Interviewer: The binder covers a patch of strands, helix and loop on a DUF2442 domain-containing protein from Bacteroidales.

The target is: MNTSVNVLMINAQGIMLSVLGRDYFLSYNRVPWLKEARISNVLNVRMAGRNAIEWPELDVDLEIESLKHPERYPLIMKRSTLDFV

The starting design, a 92-residue minibinder, is: MDREEARRVLREVLREAEEALRSLPEEERRRKAERVRRFIAENSGGLSPEELLERDVDVIIELFREGFGEREIREALFALGMTALLLAAAAR

A model of the two together, with the target as the first chain:
């Protein structure tokens, strides 16, 4: 059971996350790779230290600061999939 | 994994989530529902509870396709089902 990070909603525009008791929306415009990922991998999210979350099956982490201030952090690249393009 | 079967699984998820919501004080339940309503309106341009439930059915179908069993799927969907119930409560 993961009570510190949880996916609360998935829709066409993005996902709603609860992180340490606060809600954030993560738009697919900022993380288009997440929209294409397997649903089980999207749901498998956890804390990465005190200041980040991670999707281990996708080998990606995000600073919580980037969830708090989406206007400052407009695009986050996924590592190896983008390298092949 | 037809859609009717996925709806049955979703109904079980919603029954468990509803029981959990009933255990909360009514004031807390109302606060949670309003928080969900506001958050969805501000971040996704509004989504009806029916639309959200259909997305939850899609998630169930995909998890079955990925090879997960019904128990694992119910556990994974609990939070999503709770959000749908809270949105429906706020719409009233």
């Amino acid at each position: 059971m993961n009570t510190s990070v949880n996916v609360l909603m998935i829709n066409a525009q993005g996902i709603m996350l609860s992180v340490l008791g606060r809600d954030y929306f993560l738009s697919y415009n900022r993380v288009p790779w997440l929209k294409e990922a397997r649903i089980s991998n999207v749901l498998n999210v956890r804390m990465a230290g005190r200041n980040a979350i991670e999707w281990p099956e996708l080998d990606v982490d995000l600073e919580i600061e980037s969830l708090k201030h989406p206007e400052r952090y407009p695009l986050i690249m996924k590592r190896s999939t983008l390298d092949f393009v | 994994m037809d859609r009717e079967e996925a709806r049955r699984v979703l109904r079980e998820v919603l029954r468990e989530a509803e029981e959990a919501l009933r255990s909360l004080p009514e004031e807390e339940r109302r606060r949670k529902a309003e928080r969900v309503r506001r958050f969805i309106a501000e971040n996704s341009g509004g989504l009806s509870p029916e639309e959200l439930l259909e997305r939850d059915v899609d998630v169930i179908i995909e998890l079955f396709r990925e090879g997960f069993g019904e128990r694992e799927i119910r556990e994974a969907l609990f939070a999503l089902g709770m959000t749908a119930l809270l949105l429906a409560a706020a719409a009233r």

What does that surface offer?

Designer: The target's strands present nonpolar M9, M16 and F25 alongside acidic D23. Its I39 and S40 lie in a helix, just after R38 in a loop. Every structure and outcome here is computed, not measured.

Interviewer: The first trial is L63→F. Does it at least match the starting design?

Designer: No, it is predicted to fall far short. In the binder's third helix, L63 packs against target I39 and S40. Phenylalanine gives no reliable pose, perhaps because its ring is too bulky there.

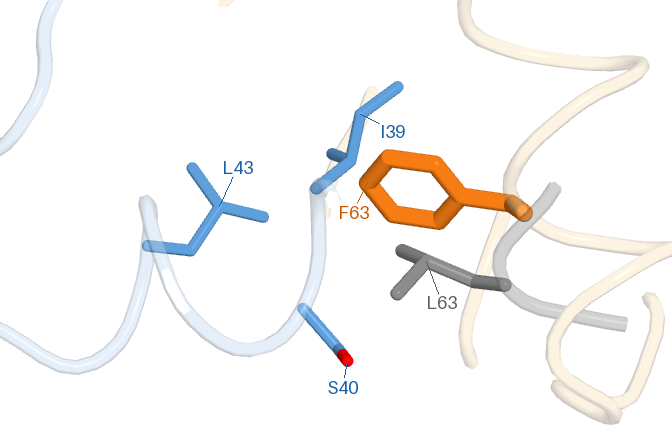
L63→F beside target I39, S40 and L43, with the old side chain gray, the new one orange and target residues blue. Throughout, dashed lines are the polar contacts of just the one model drawn; the text counts only contacts that most of the models share.

Interviewer: Would F68→Y strengthen binding?

Designer: No, predicted binding weakens sharply. F68, in a binder loop, rests on target S40. Tyrosine adds only a hydroxyl, which may be hard to accommodate, but no dependable complex emerges to confirm that.

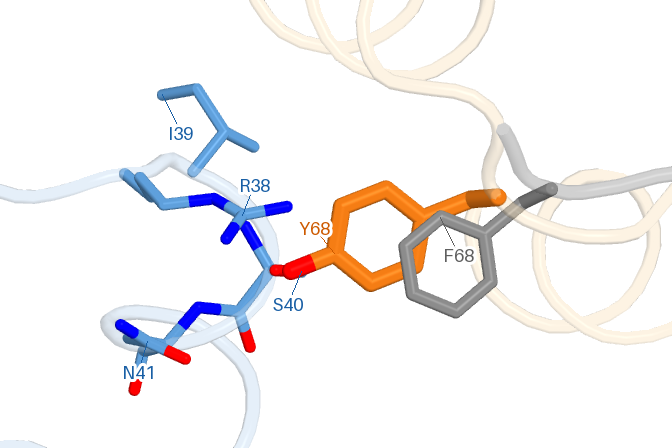
F68→Y laid onto the earlier pose, near target R38, I39 and S40.

Interviewer: Are N43→D, R55→E and T83→D together a gain or a loss?

Designer: Seemingly a large loss, with the modelled pose uncertain. Originally, binder N43 lies against target F25, R55 grazes target I10, N11 and A12, and T83 hydrogen-bonds to the target's L8 backbone. Acids may be costly to bury here, though none can be blamed individually.

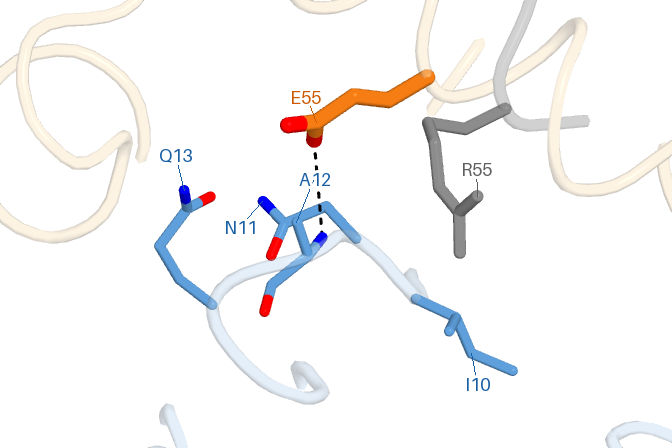
R55→E near target I10, N11 and A12.

Interviewer: Weaker or stronger with F39→I?

Designer: Much weaker, by prediction. From the binder's second helix, F39 spreads across target M16, D23, Y24 and F25. Isoleucine yields no convincing pose, and its short, branched shape probably cannot replace a flat ring.

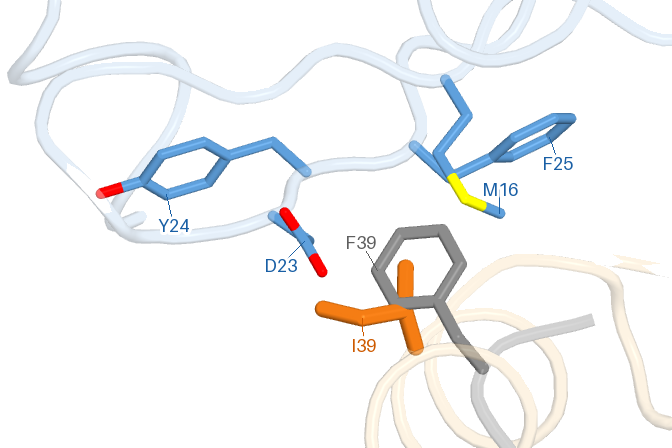
F39→I with target M16, D23, Y24 and F25.

Interviewer: Do N43→G, A79→K and L80→I reduce the binder's hold?

Designer: Yes, the predicted hold drops greatly. Glycine removes the side chain that meets target F25. In the binder's fourth helix, lysine adds bulk and charge where A79 skims target N6, V7 and L8, while isoleucine reshapes L80's contact with V7 and L8. Any of these could explain the unsettled pose.

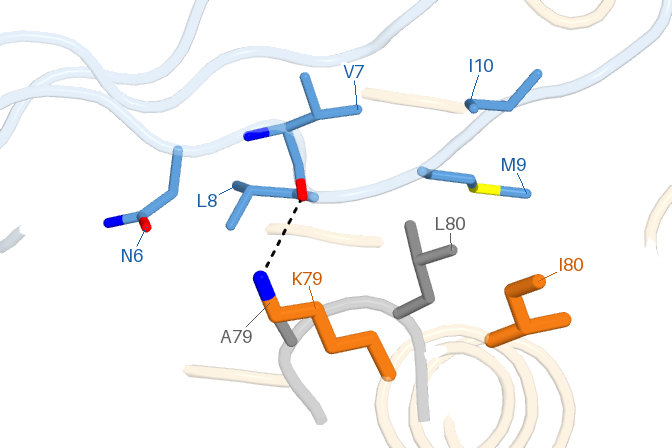
L80→I and A79→K along target N6 through I10.

Interviewer: Does E66→K clear the bar set by the starting design?

Designer: No, it is predicted to miss widely, with no trustworthy pose. E66, in the binder's third helix, forms a salt bridge with target R38 and hydrogen-bonds to the backbone of I39 and S40 and to S40's side chain. Lysine cannot accept those bonds and would likely repel R38.

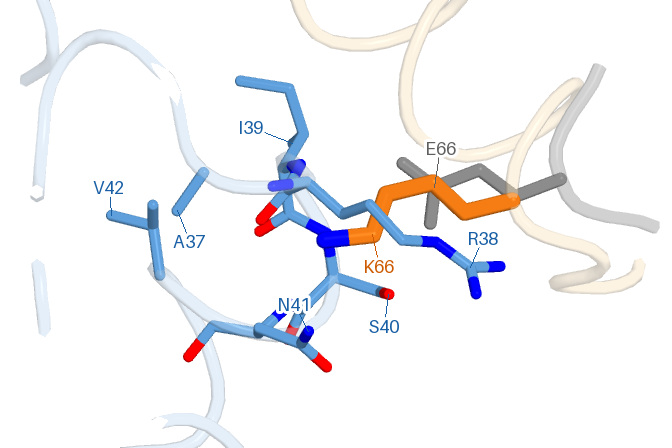
E66→K laid onto the earlier pose, near target R38, I39 and S40.

Interviewer: Would binding get stronger with E66→G?

Designer: No, it is expected to weaken drastically. Glycine brings no positive charge, yet the pose again becomes uncertain. That suggests the loss of glutamate's own interactions is enough.

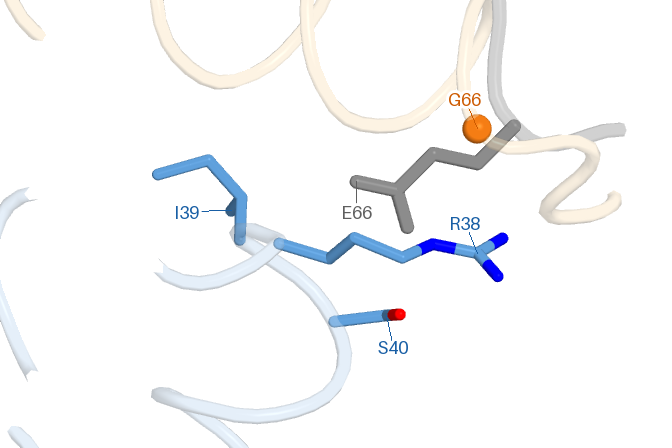
E66→G laid onto the earlier pose, beside target R38, I39 and S40.

Interviewer: Gain or loss with R35→E, R55→N and A79→P?

Designer: A predicted gain, so this becomes the current lead. Binder position 35 gives up its salt bridge to target D23, and N55 only brushes target I10 and N11. P79 now packs on target N6 and binder L63 reaches target L43, while L80 loses its packing on V7 and L8. No single substitution can take the credit, but that salt bridge appears dispensable.

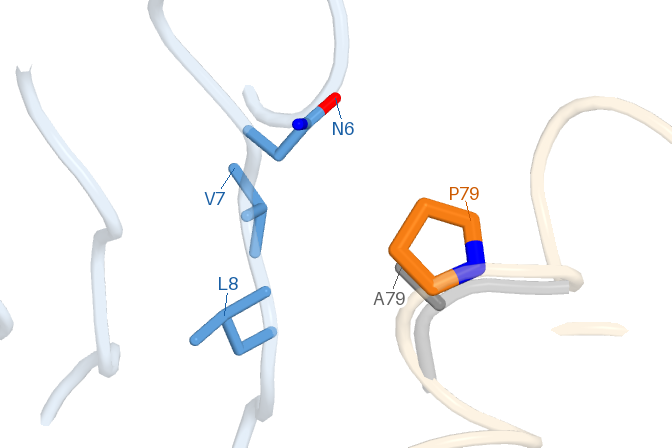
A79→P beside target N6, V7 and L8.

Interviewer: Is the current lead weaker or stronger with T83→I?

Designer: Weaker, in the prediction. Isoleucine packs on target L8 but lacks the hydroxyl that bonds to its backbone. Binder S44 also loses a hydrogen bond to target N11. Added packing by binder N55 and L80 apparently does not compensate.

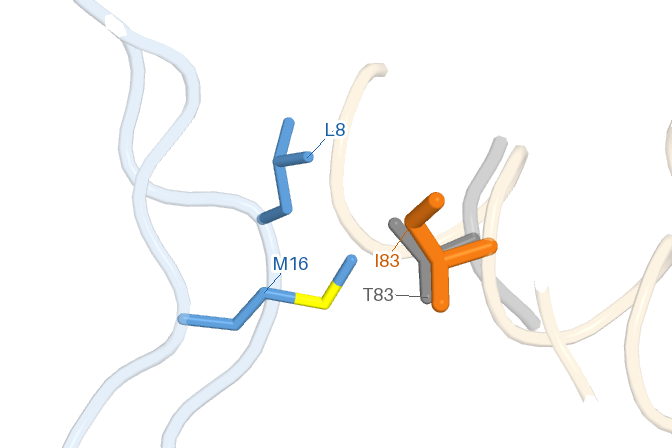
T83→I with target L8 and M16.

Interviewer: Does F68→G loosen the hold?

Designer: No, the predicted hold is about the same, and the current lead stays. The contact with target S40 disappears. Binder E66 trades its salt bridge with target R38 for a backbone hydrogen bond and packs on I39. The ring seems optional, so tyrosine's problem was probably what it added.

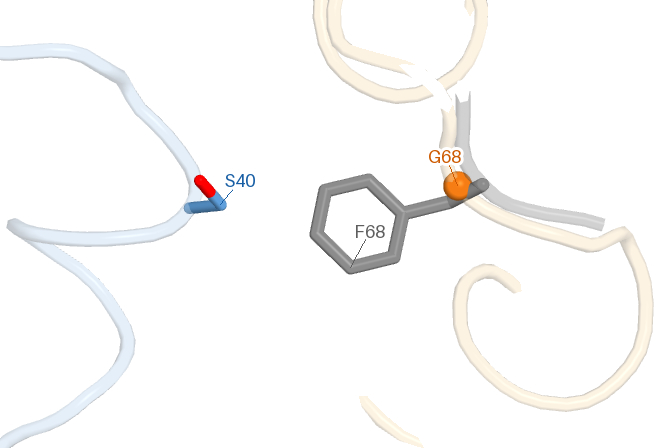
F68→G near target S40.

Interviewer: Does a variant with I40→L, N55→R and E66→Q match the current lead?

Designer: No, it is predicted to fall far below, without a credible pose. Binder I40 packs on target M9, and position 55 regains its original arginine. Glutamine removes the charge at 66 and turns an acceptor into a donor. I suspect that substitution, but it is not isolated.

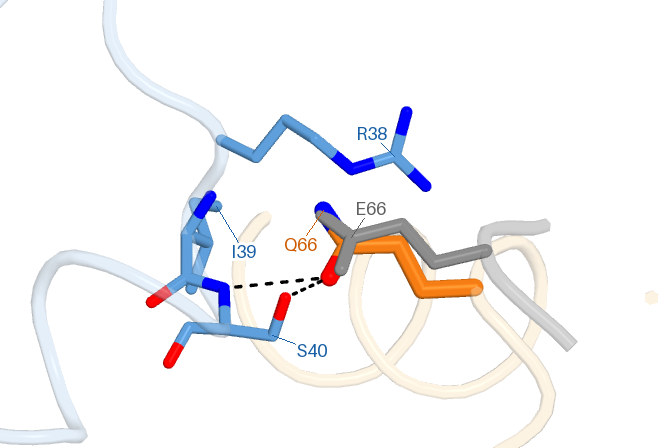
E66→Q facing target R38, I39 and S40.

Interviewer: Would L63→F, E66→A and F68→L together strengthen binding?

Designer: No, modelled binding weakens severely and the placement becomes unreliable. All three positions normally contact target S40. Phenylalanine at 63 and removing E66's side chain were each damaging alone, so this says little about leucine at 68.

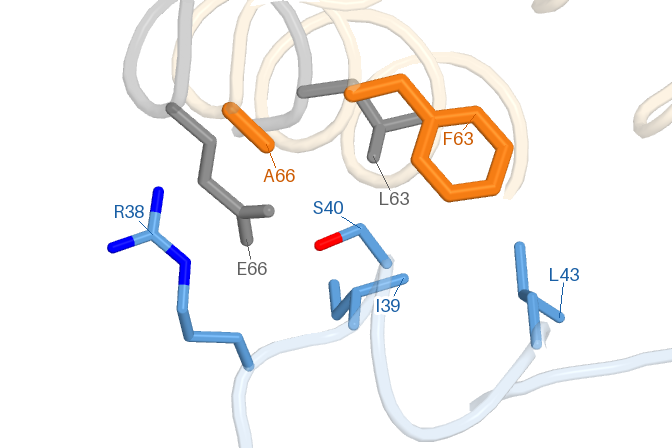
L63→F and E66→A with target R38, I39, S40 and L43.

Interviewer: Are F39→H, S44→N and F68→V a gain or a loss?

Designer: Seemingly a wash in predicted binding, so they are not kept. H39 retains packing on target M16, D23 and Y24 and hydrogen-bonds to D23's backbone, suggesting another flat ring can serve. N44 switches its hydrogen bond from target N11 to Q13 and covers F25, which position 39 no longer does. V68 hardly reaches target S40. Binder E66 loses its salt bridge and E35 nears the like-charged target D23, so gains and losses may cancel.

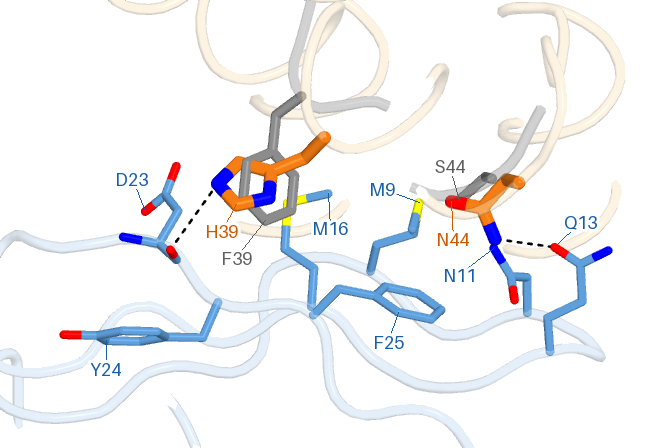
F39→H and S44→N among target N11, Q13, M16, D23, Y24 and F25.

Interviewer: Weaker or stronger with A76→I?

Designer: Weaker, as computed. In the binder's fourth helix, alanine scarcely meets target L43, whereas isoleucine packs against it. Binder S44 and E66 gain packing too, so the contacts do not explain the loss.

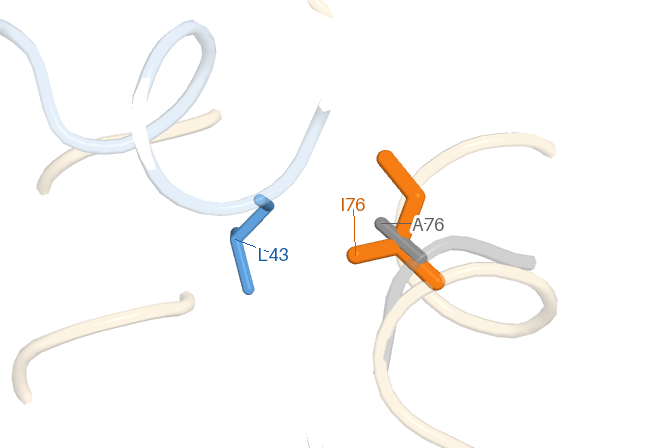
A76→I next to target L43.

Interviewer: Does S44→V reduce the hold?

Designer: No, the predicted hold becomes firmer, making this the current lead. In the binder's second helix, valine gives up serine's hydrogen bond to target N11 and packs on M9 and F25. Binder L47 takes over from I40 against M9, and N55 settles onto N11. A nonpolar side chain probably suits that greasy patch better.

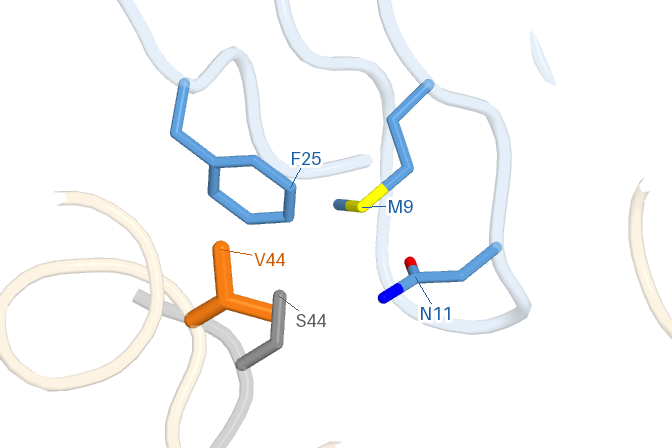
S44→V with target M9, N11 and F25.

Interviewer: With I40→N, L47→E and A76→G, is the binder at least as good as the current lead?

Designer: No, it is predicted to be far worse, with no clear pose. Binder I40 and A76 make only glancing contact with the target, but loop residue L47 packs on its M9. A charge there is a plausible cause, though the other substitutions could destabilize the binder's helices.

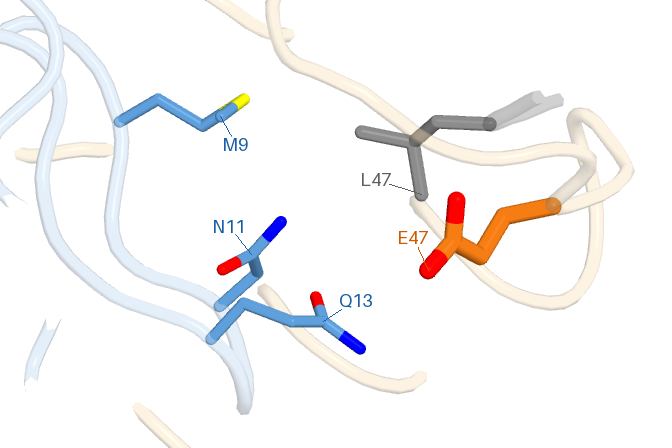
L47→E laid onto the earlier pose, near target M9, N11 and Q13.

Interviewer: Would F39→R, E66→F and L80→V make binding stronger?

Designer: No, it is expected to become much weaker, and the pose is doubtful. The binder loses the ring over target M16 and F25 and the hydrogen bonds to target I39 and S40. It also shortens L80, which now packs on target M9 and I10. Their shares cannot be separated.

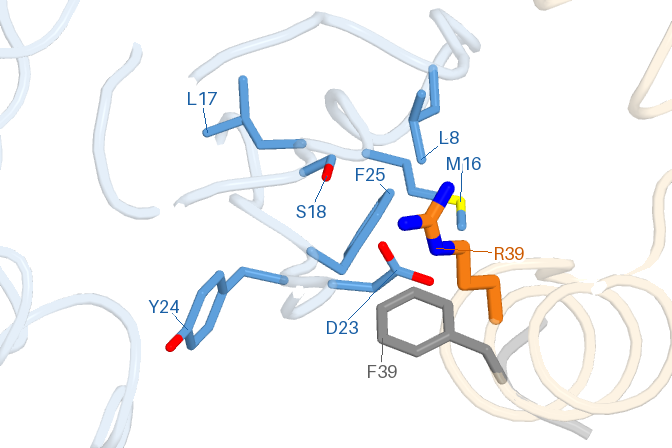
F39→R laid onto the earlier pose, near target M16, D23, Y24 and F25.

Interviewer: Is G46→D a gain or a loss?

Designer: Seemingly neither, by prediction, so the current lead stands. This binder loop position makes no lasting target contact with either residue, which probably explains the tolerance.

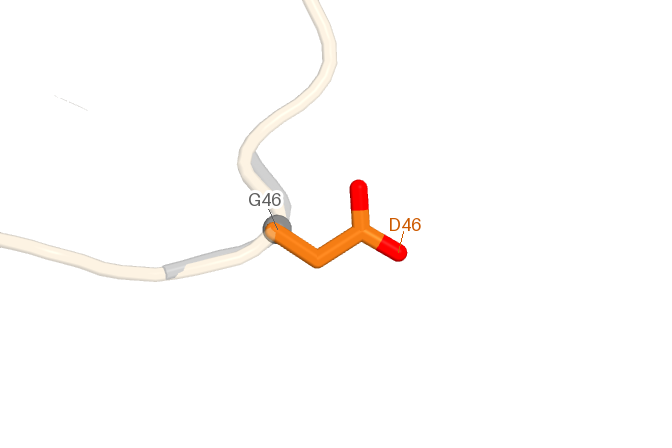
G46→D, with no target residue close enough to be drawn.

Interviewer: Which design is best overall?

Designer: The one carrying R35→E, S44→V, R55→N and A79→P. It is predicted to bind better than the start, with a confidently modelled interface.

Its sequence is: MDREEARRVLREVLREAEEALRSLPEEERRRKAEEVRRFIAENVGGLSPEELLENDVDVIIELFREGFGEREIREALFPLGMTALLLAAAAR

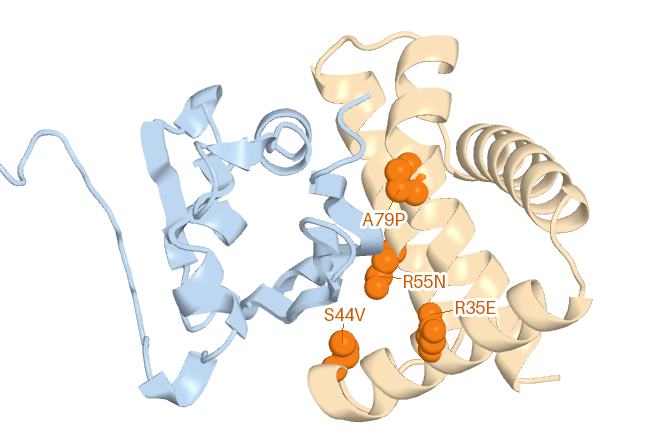
The final complex, with the target pale blue, the binder pale orange and side chains that differ from the start as orange spheres.

Interviewer: What does this target want from a binder?

Designer: The predictions favor a flat ring at binder position 39, over target M16, D23 and Y24, and nonpolar cover for target M9 and F25, with V44 reaching both and L47, L52 and L80 meeting M9. At target I39 and S40, they favor leucine at binder 63 and glutamate at 66, whose hydrogen bonds persist even when its salt bridge does not. They also favor threonine at 83, bonding to the target's L8 backbone.

Binder positions 46 and 68 appear more forgiving, accepting aspartate and glycine respectively. The predictions argue against tyrosine at 68, phenylalanine at 63, replacing E66, and isoleucine at 39, 76 or 83, even where it adds packing.